# Designing a minibinder against a Caballeronia metal ABC transporter ATPase

Target sequence, possibly a single domain of the ATPase: MGLGMQIACLGFASPGEVERDAGAELVLLSRTAGDILDCHLTVESYDDESGRRLHRARLDMVTCDLELLPGPGMTDAESRVAIHRAFEHAEHVLRERGSGR

Starting binder, 77 residues: DIIFFALRLFRLLRRFRRVSHYSFIWLDDDGNLLVIRISPVEDDGRRRIRIRIFRWNFDDDGDVTYDEEGEIEVDDD

Computed backbone of the complex, before any changes:
């Protein structure tokens, strides 16, 4: 069993779209995630103070040495965009750790 | 037993954080995803928990194929 991910959806009627988007992102992340044991994605759908529907996605990673790499919350009107930005940040973090800049 | 662990975790998370759905996803060596989806359902006023198991395959073109491999429902007590 390779790289795993846990997804908690809050405020969604159906998780299928999140699962699909996150699954595709996990495939891409796995190409840079040699030392990652597991990931936890939280995606929340909520209405802001003005009644606009927003989505917040956060991806946390756990290394094989059990180090927690917390991610920032990414917010967008579209869940797909919030999810992508959370994964994009994670890929950047992993590249930084590997490059030694 | 992964299904019992997942069910206990979902019940806990749902109670405290209002989690609507919970999924476990694993990427295998062939690039396929195993997905365990845990969802609340309501049937005839009864609250139940549905556990569905899928295998999602991504090909080189990015197309997705998937099969549902199993489904279990339990009472949400």
């Amino acid at each position: 069993m390779g790289l795993g991910m846990q997804i908690a959806c809050l405020g969604f009627a159906s998780p299928g779209e999140v699962e699909r988007d996150a699954g595709a992102e996990l495939v891409l992340l796995s190409r840079t995630a040699g030392d990652i044991l597991d990931c936890h994605l939280t995606v929340e759908s909520y209405d802001d103070e003005s009644g606009r529907r927003l989505h917040r996605a956060r991806l946390d990673m756990v290394t094989c040495d059990l180090e927690l790499l917390p991610g920032p919350g990414m917010t967008d009107a579209e869940s797909r965009v919030a999810i992508h930005r959370a994964f994009e940040h994670a890929e950047h973090v992993l590249r930084e750790r590997g490059s030694g800049r | 037993d992964i299904i019992f662990f997942a069910l206990r975790l979902f019940r806990l998370l749902r109670r405290f954080r209002r989690v609507s759905h919970y999924s476990f996803i694993w990427l295998d060596d062939d690039g396929n995803l195993l997905v365990i989806r845990i969802s609340p359902v309501e049937d005839d006023g009864r609250r139940r928990i549905r556990i569905r198991i899928f295998r999602w395959n991504f090909d080189d073109d990015g197309d997705v194929t998937y099969d549902e491999e199993g489904e279990i429902e339990v009472d949400d007590d």

The site comprised an exposed target strand, the loop after it and a neighbouring helix. The binder's first strand paired with that strand through backbone hydrogen bonds to target L3, M5, I7 and C9, while its second and third strands reached the helix around target E19. All structures and outcomes here were computed, and none was confirmed by experiment.

Each variant was made from and compared with the reference, the best design up to that point. Residues belong to the binder unless marked as the target's.

## 1. S20->R, H21->M and F58->M

Together, S20->R, H21->M and F58->M were predicted to weaken binding and were dropped. On the first strand, S20 and H21 had hydrogen-bonded to the backbone of the target's G11–A13 loop. Their replacements kept the strand pairing but lost those bonds, which probably outweighed M58's added contact with target V27.

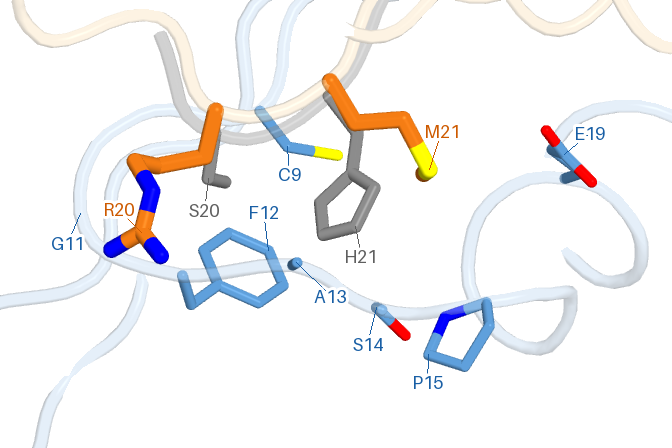
H21->M and S20->R beside target C9 and G11–P15, with old side chains gray, new ones orange and target residues blue. The close-ups each come from a single predicted structure, whose polar contacts are dashed; some don't hold up in repeat predictions, and the text doesn't count them.

## 2. H21->Y, S23->T and W56->I

The combination H21->Y, S23->T and W56->I was predicted to be harmless, leaving the reference unchanged. Y21 still hydrogen-bonded to target A13, though no longer to F12, and T23 preserved serine's bond to target E19. The smaller I56 gave up tryptophan's packing against target E19 and R20.

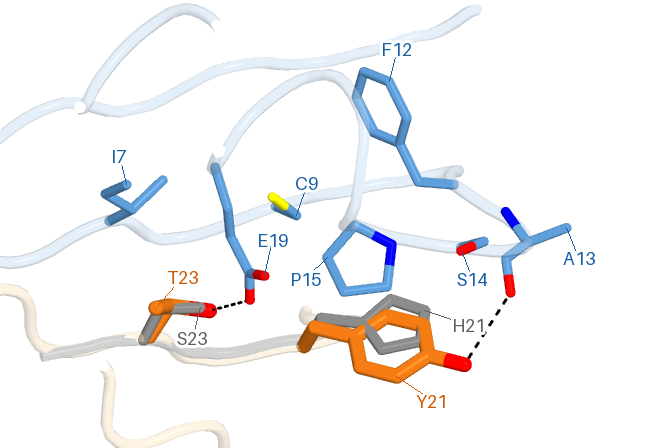
H21->Y and S23->T near target I7, F12–P15 and E19.

## 3. S23->R and R37->Q

S23->R with R37->Q was predicted to be very harmful and was discarded. Both original residues had engaged target E19, S23 by a hydrogen bond and second-strand R37 by a salt bridge. The variant could not be placed reliably on the target, so crowding by arginine and loss of the bridge were only plausible explanations.

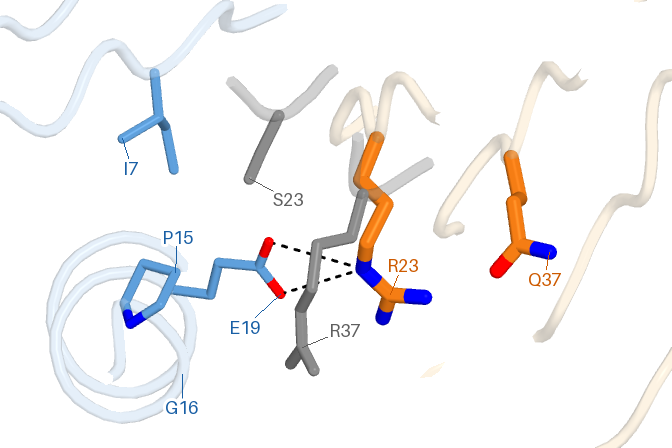
S23->R and R37->Q with target I7, P15 and E19.

## 4. L9->E

L9->E, in the binder's helix, was predicted to strengthen binding and entered the reference. Both side chains only grazed target Q6, so direct contacts did not explain the gain. Elsewhere, V19 picked up target A8, and W26 shifted from target M1 to G2 and L3.

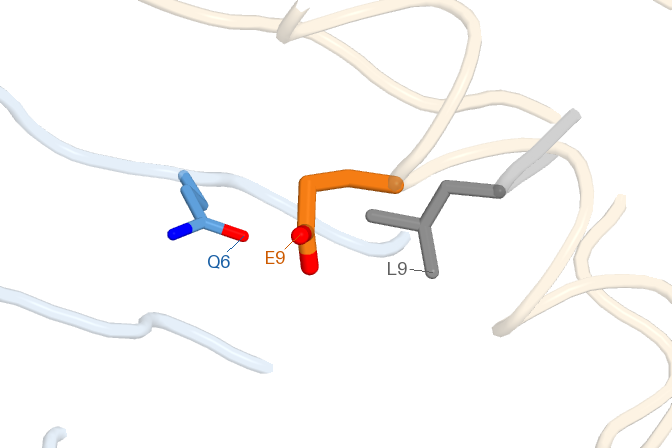
L9->E beside target Q6.

## 5. F5->A and R18->K

F5->A and R18->K were predicted to make little difference and were not kept. Alanine removed a faint contact between the binder's helix and target Q6, while lysine, like arginine, only brushed target L10 from a loop. Both positions seemed peripheral.

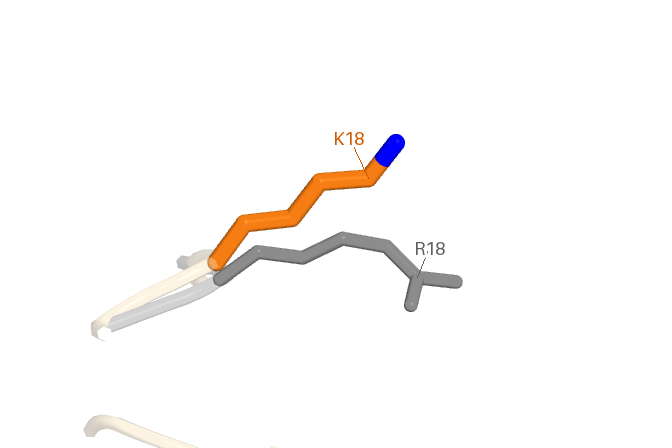
R18->K, with no target residue near enough to draw.

## 6. F58->V

Alone, F58->V was predicted to be harmless, and the reference stood. The third-strand phenylalanine had rested against target V27, whereas the shorter valine made no lasting contact. That hydrophobic contact apparently contributed little here.

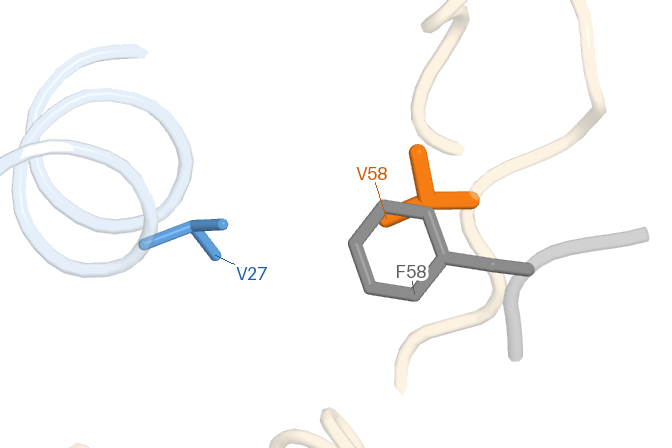
F58->V beside target V27.

## 7. S23->T and W56->I

Pairing S23->T with W56->I left predicted binding about level, so neither was retained. Threonine, which shares serine's hydroxyl, kept the contacts with target I7 and E19. Isoleucine again lost tryptophan's packing, perhaps offset by F58 settling against target G23 and A24 and Y66 hydrogen-bonding to the backbone of target G16.

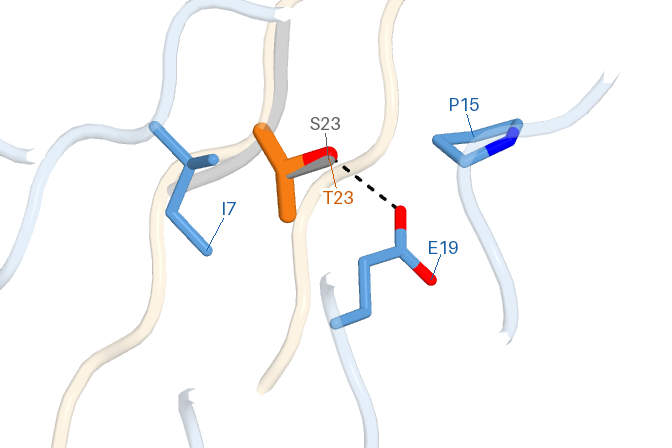
S23->T near target I7, P15 and E19.

## 8. I25->M

The first-strand change I25->M was predicted to be harmless and was not adopted. The flexible methionine kept the backbone bond to target M5 but traded packing on that residue for target G23. L33 meanwhile lost target G23, suggesting that contacts had merely been redistributed.

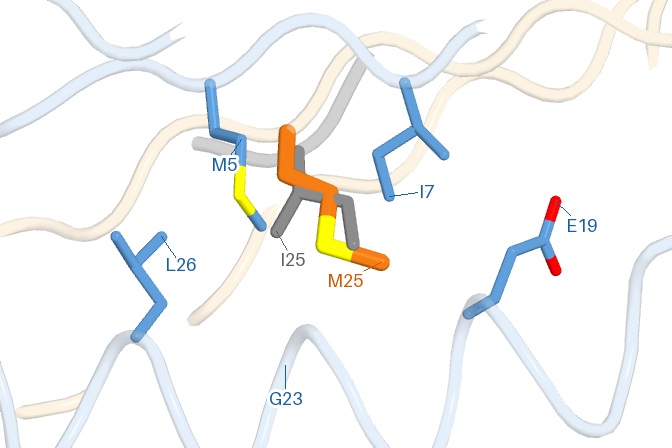
I25->M among target M5, I7, E19 and G23.

## 9. S23->D and F24->K

S23->D and F24->K were predicted to weaken binding sharply and were rejected. Aspartate replaced a hydrogen bond to target E19 with a nearby, presumably repulsive, negative charge. Lysine formed a salt bridge with target D38 but lost the ring's packing over target G4 and M5. Either change could have been costly.

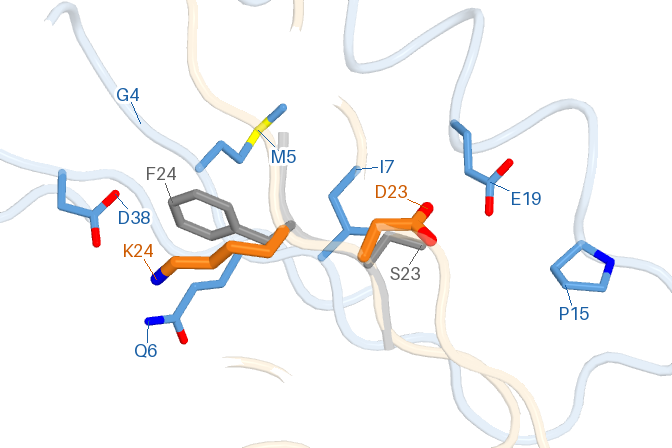
S23->D and F24->K near target G4–I7, E19 and D38.

## 10. S20->D and Y22->F

S20->D with Y22->F was predicted to be helpful, and both were carried forward. D20 kept a hydrogen bond to the backbone of target G11, lost the one to target F12 and gained packing against target L10. F22 still lay against target Q6 but lacked tyrosine's hydroxyl, and E9 now supplied the hydrogen bond instead. That handover may have helped, though neither change was tested alone.

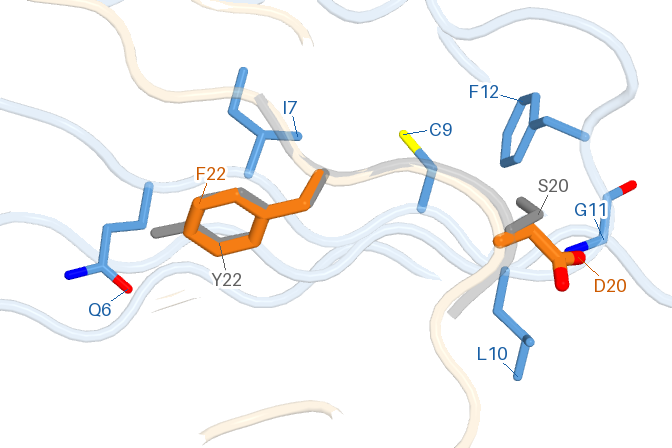
S20->D and Y22->F beside target Q6 and C9–F12.

## 11. S23->T and V64->P

S23->T and V64->P were predicted to strengthen binding, giving a new reference. T23 reproduced serine's contacts, while proline on the fourth strand lost valine's packing against target R20. The contacts did not account for the gain. Threonine's preference for strands or proline's rigidity might have contributed.

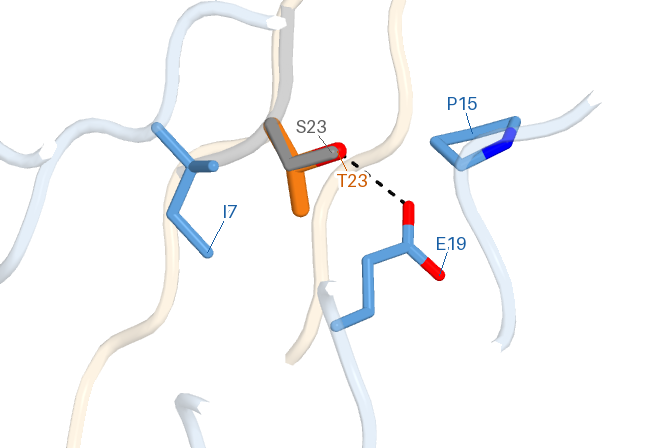
S23->T with target I7, P15 and E19.

## 12. F22->L and F24->Y

The variant with F22->L and F24->Y was predicted to be very harmful to binding and was set aside. L22 added contact with target A8. Y24 hydrogen-bonded to target Q6 but lost target G4 and M5, and E9 lost its hold on that glutamine. The rearrangement around target Q6 may have caused the decline.

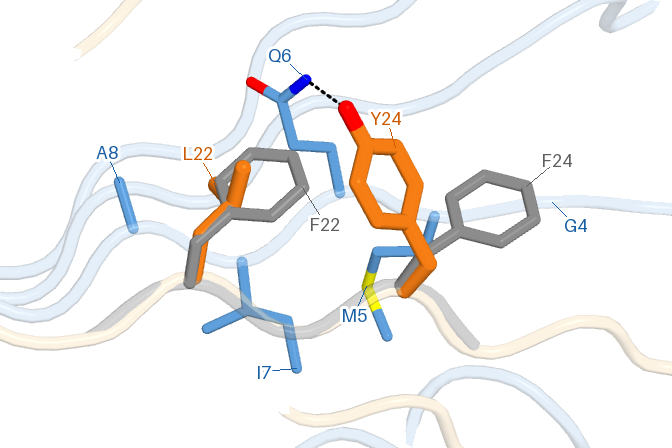
F24->Y and F22->L along target G4–A8.

## 13. I25->M

On the updated reference, I25->M was predicted to weaken binding and was not kept. Methionine exchanged packing on target M5 for target E19 and G23. This time E9 also lost its hydrogen bond to target Q6, a bond absent from the reference for variant 8, which might explain the different outcomes.

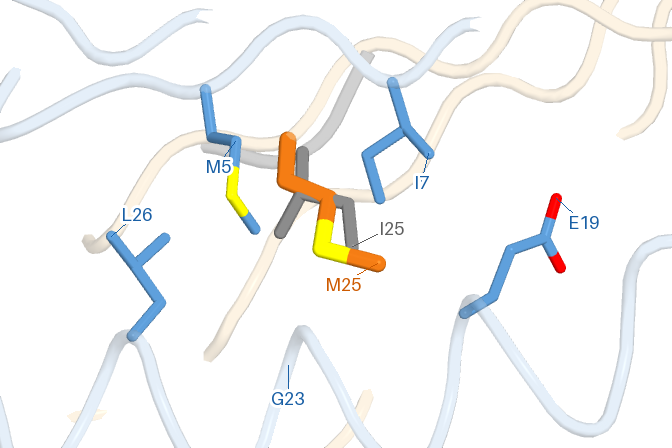
I25->M near target M5, I7, E19 and G23.

## 14. L13->P and I25->L

L13->P plus I25->L was predicted to weaken binding greatly, so both were dropped. L25 kept isoleucine's contacts and added target A22 and L26. L13 had only skimmed target A8, but it sat in the binder's helix, where proline lacks the usual backbone hydrogen-bond donor. Helix distortion would fit E9's loss of target Q6, although the changes were not separated.

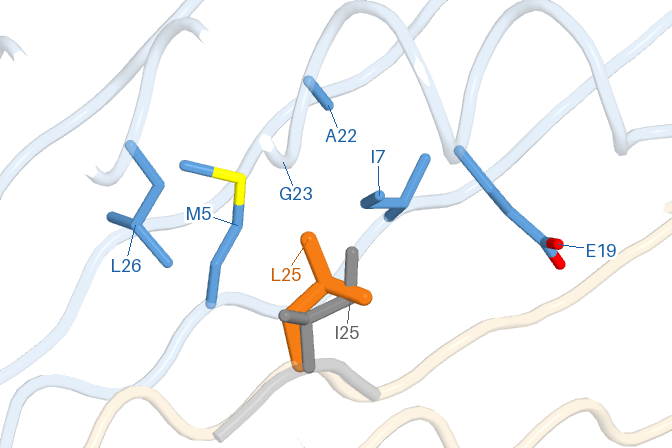
I25->L among target M5, I7, A22 and L26.

## 15. R18->F and V19->I

The loop changes R18->F and V19->I were predicted to be very harmful and were discarded. Arginine had packed against target L10 in this reference, whereas phenylalanine hardly reached it. I19 kept valine's contact with target A8. Such small contact differences left the large drop unexplained.

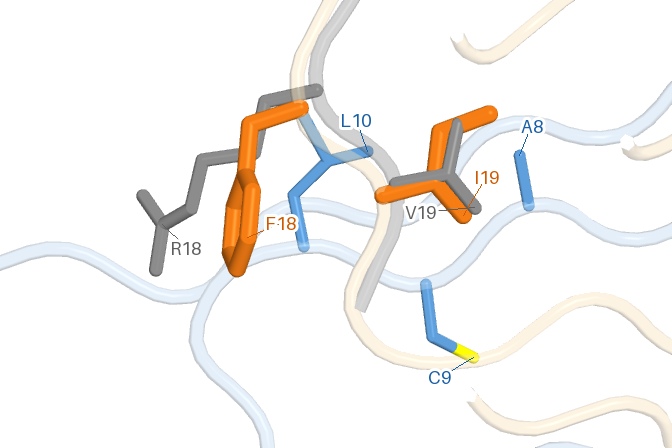
V19->I and R18->F beside target A8–L10.

## 16. E9->L and F58->M

With E9->L and F58->M, binding was predicted to weaken markedly, and the reference stayed. Leucine could not hydrogen-bond to target Q6 as glutamate had, while M58 kept the contact with target A24. Variant 4 pointed toward the reversal at position 9, but a cost from methionine could not be excluded.

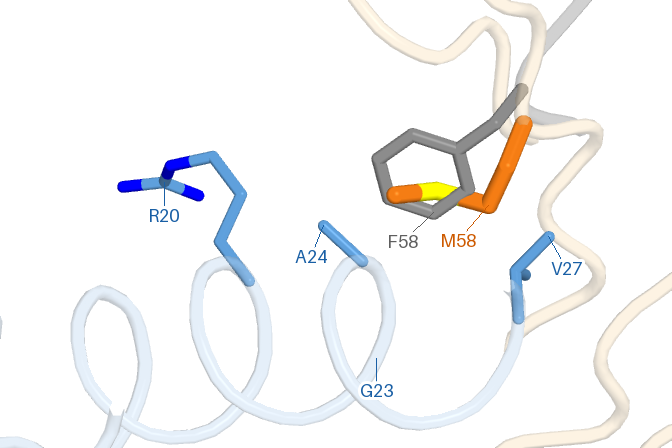
F58->M near target R20, G23, A24 and V27.

## 17. F24->Y, I25->M and W56->I

Together, F24->Y, I25->M and W56->I were predicted to be helpful and joined the reference. Unlike in variant 12, Y24 retained the ring's packing across target G4–Q6, and E9 kept its bond. M25 shifted its packing from target M5 to E19 and G23. I56 let go of target R20, which P64 now touched. None of these changes had featured in an earlier improvement, so their value probably depended on their neighbours.

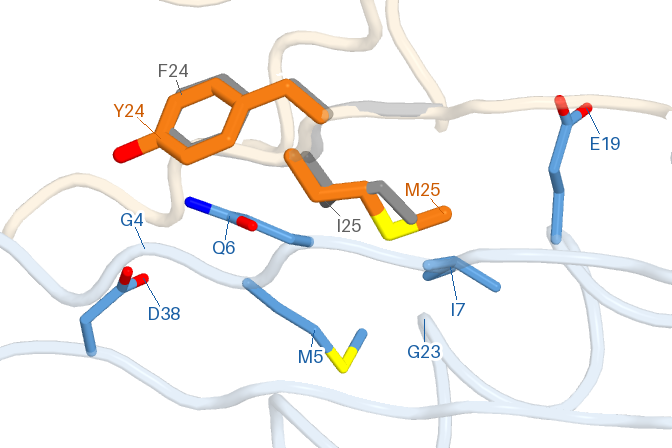
I25->M and F24->Y with target G4–I7, E19 and G23.

## 18. I56->L

I56->L was predicted to be harmless and was not carried forward. Isoleucine had only grazed target E19, whereas leucine packed against target R20, and Y66 gained a hydrogen bond to target E19. F58 lost target V27. The added contacts brought no evident net benefit.

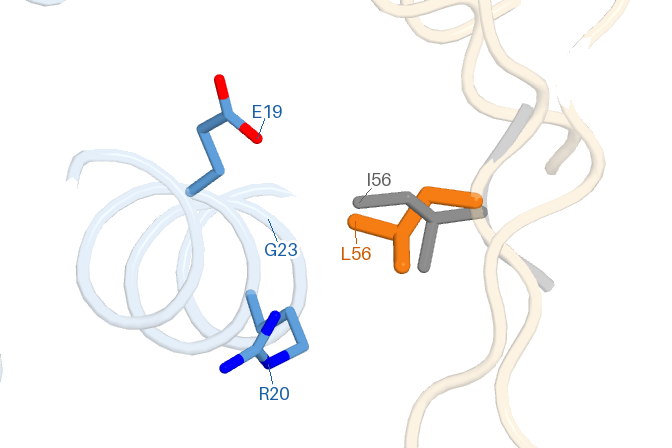
I56->L beside target E19, R20 and G23.

## 19. W26->E

W26->E was predicted to leave binding much the same, and tryptophan stayed. Its ring had covered target G2, L3 and G4, of which glutamate reached only the first. Either that packing mattered little, or M25's new contacts with target M5 and L26 compensated.

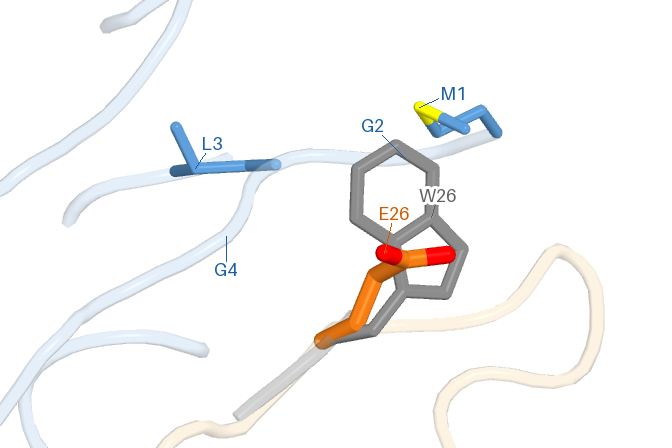
W26->E beside target M1–G4.

## The resulting design

Variant 17 was the best overall, with predicted binding far stronger than at the start. It carried L9->E, S20->D, Y22->F, S23->T, F24->Y, I25->M, W56->I and V64->P.

Final sequence: DIIFFALREFRLLRRFRRVDHFTYMWLDDDGNLLVIRISPVEDDGRRRIRIRIFRINFDDDGDPTYDEEGEIEVDDD

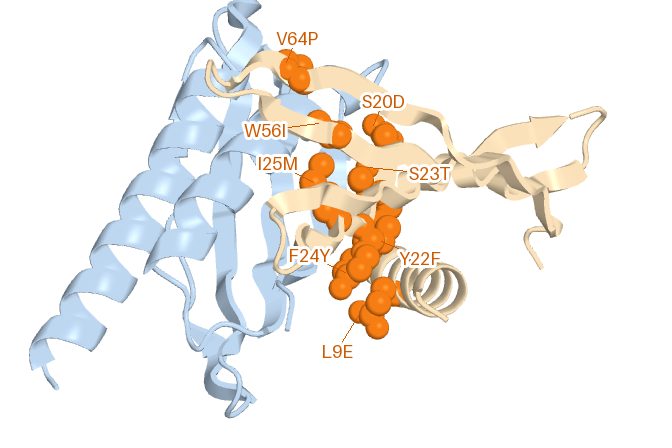
The whole final complex, with the target pale blue, the binder pale orange and side chains that differ from the start as orange spheres.

## What this target wanted from a binder

The predictions favored a binder strand, positions 20–27, paired with target L3–C9. Near the target's loop, they favored side chains able to hydrogen-bond to its backbone: aspartate or serine at 20, and histidine or tyrosine at 21. Target E19 was best met by a small hydroxyl-bearing residue at 23 and arginine at 37. Around target Q6, the preferred arrangement was glutamate at 9 with aromatic rings at 22 and 24.

Hydrophobic residues at 25, 27 and 33 covered the target's helix, with the choice of isoleucine or methionine at 25 depending on context. Positions 26, 56 and 58 tolerated smaller side chains.

The predictions argued against a charge at 23, loss of R37, loss of the rings at 22 or 24, proline within the binder's helix, and bulkier hydrophobic residues at 18 and 19. Each of these warnings came from paired changes, so it applied most firmly to the pair tested.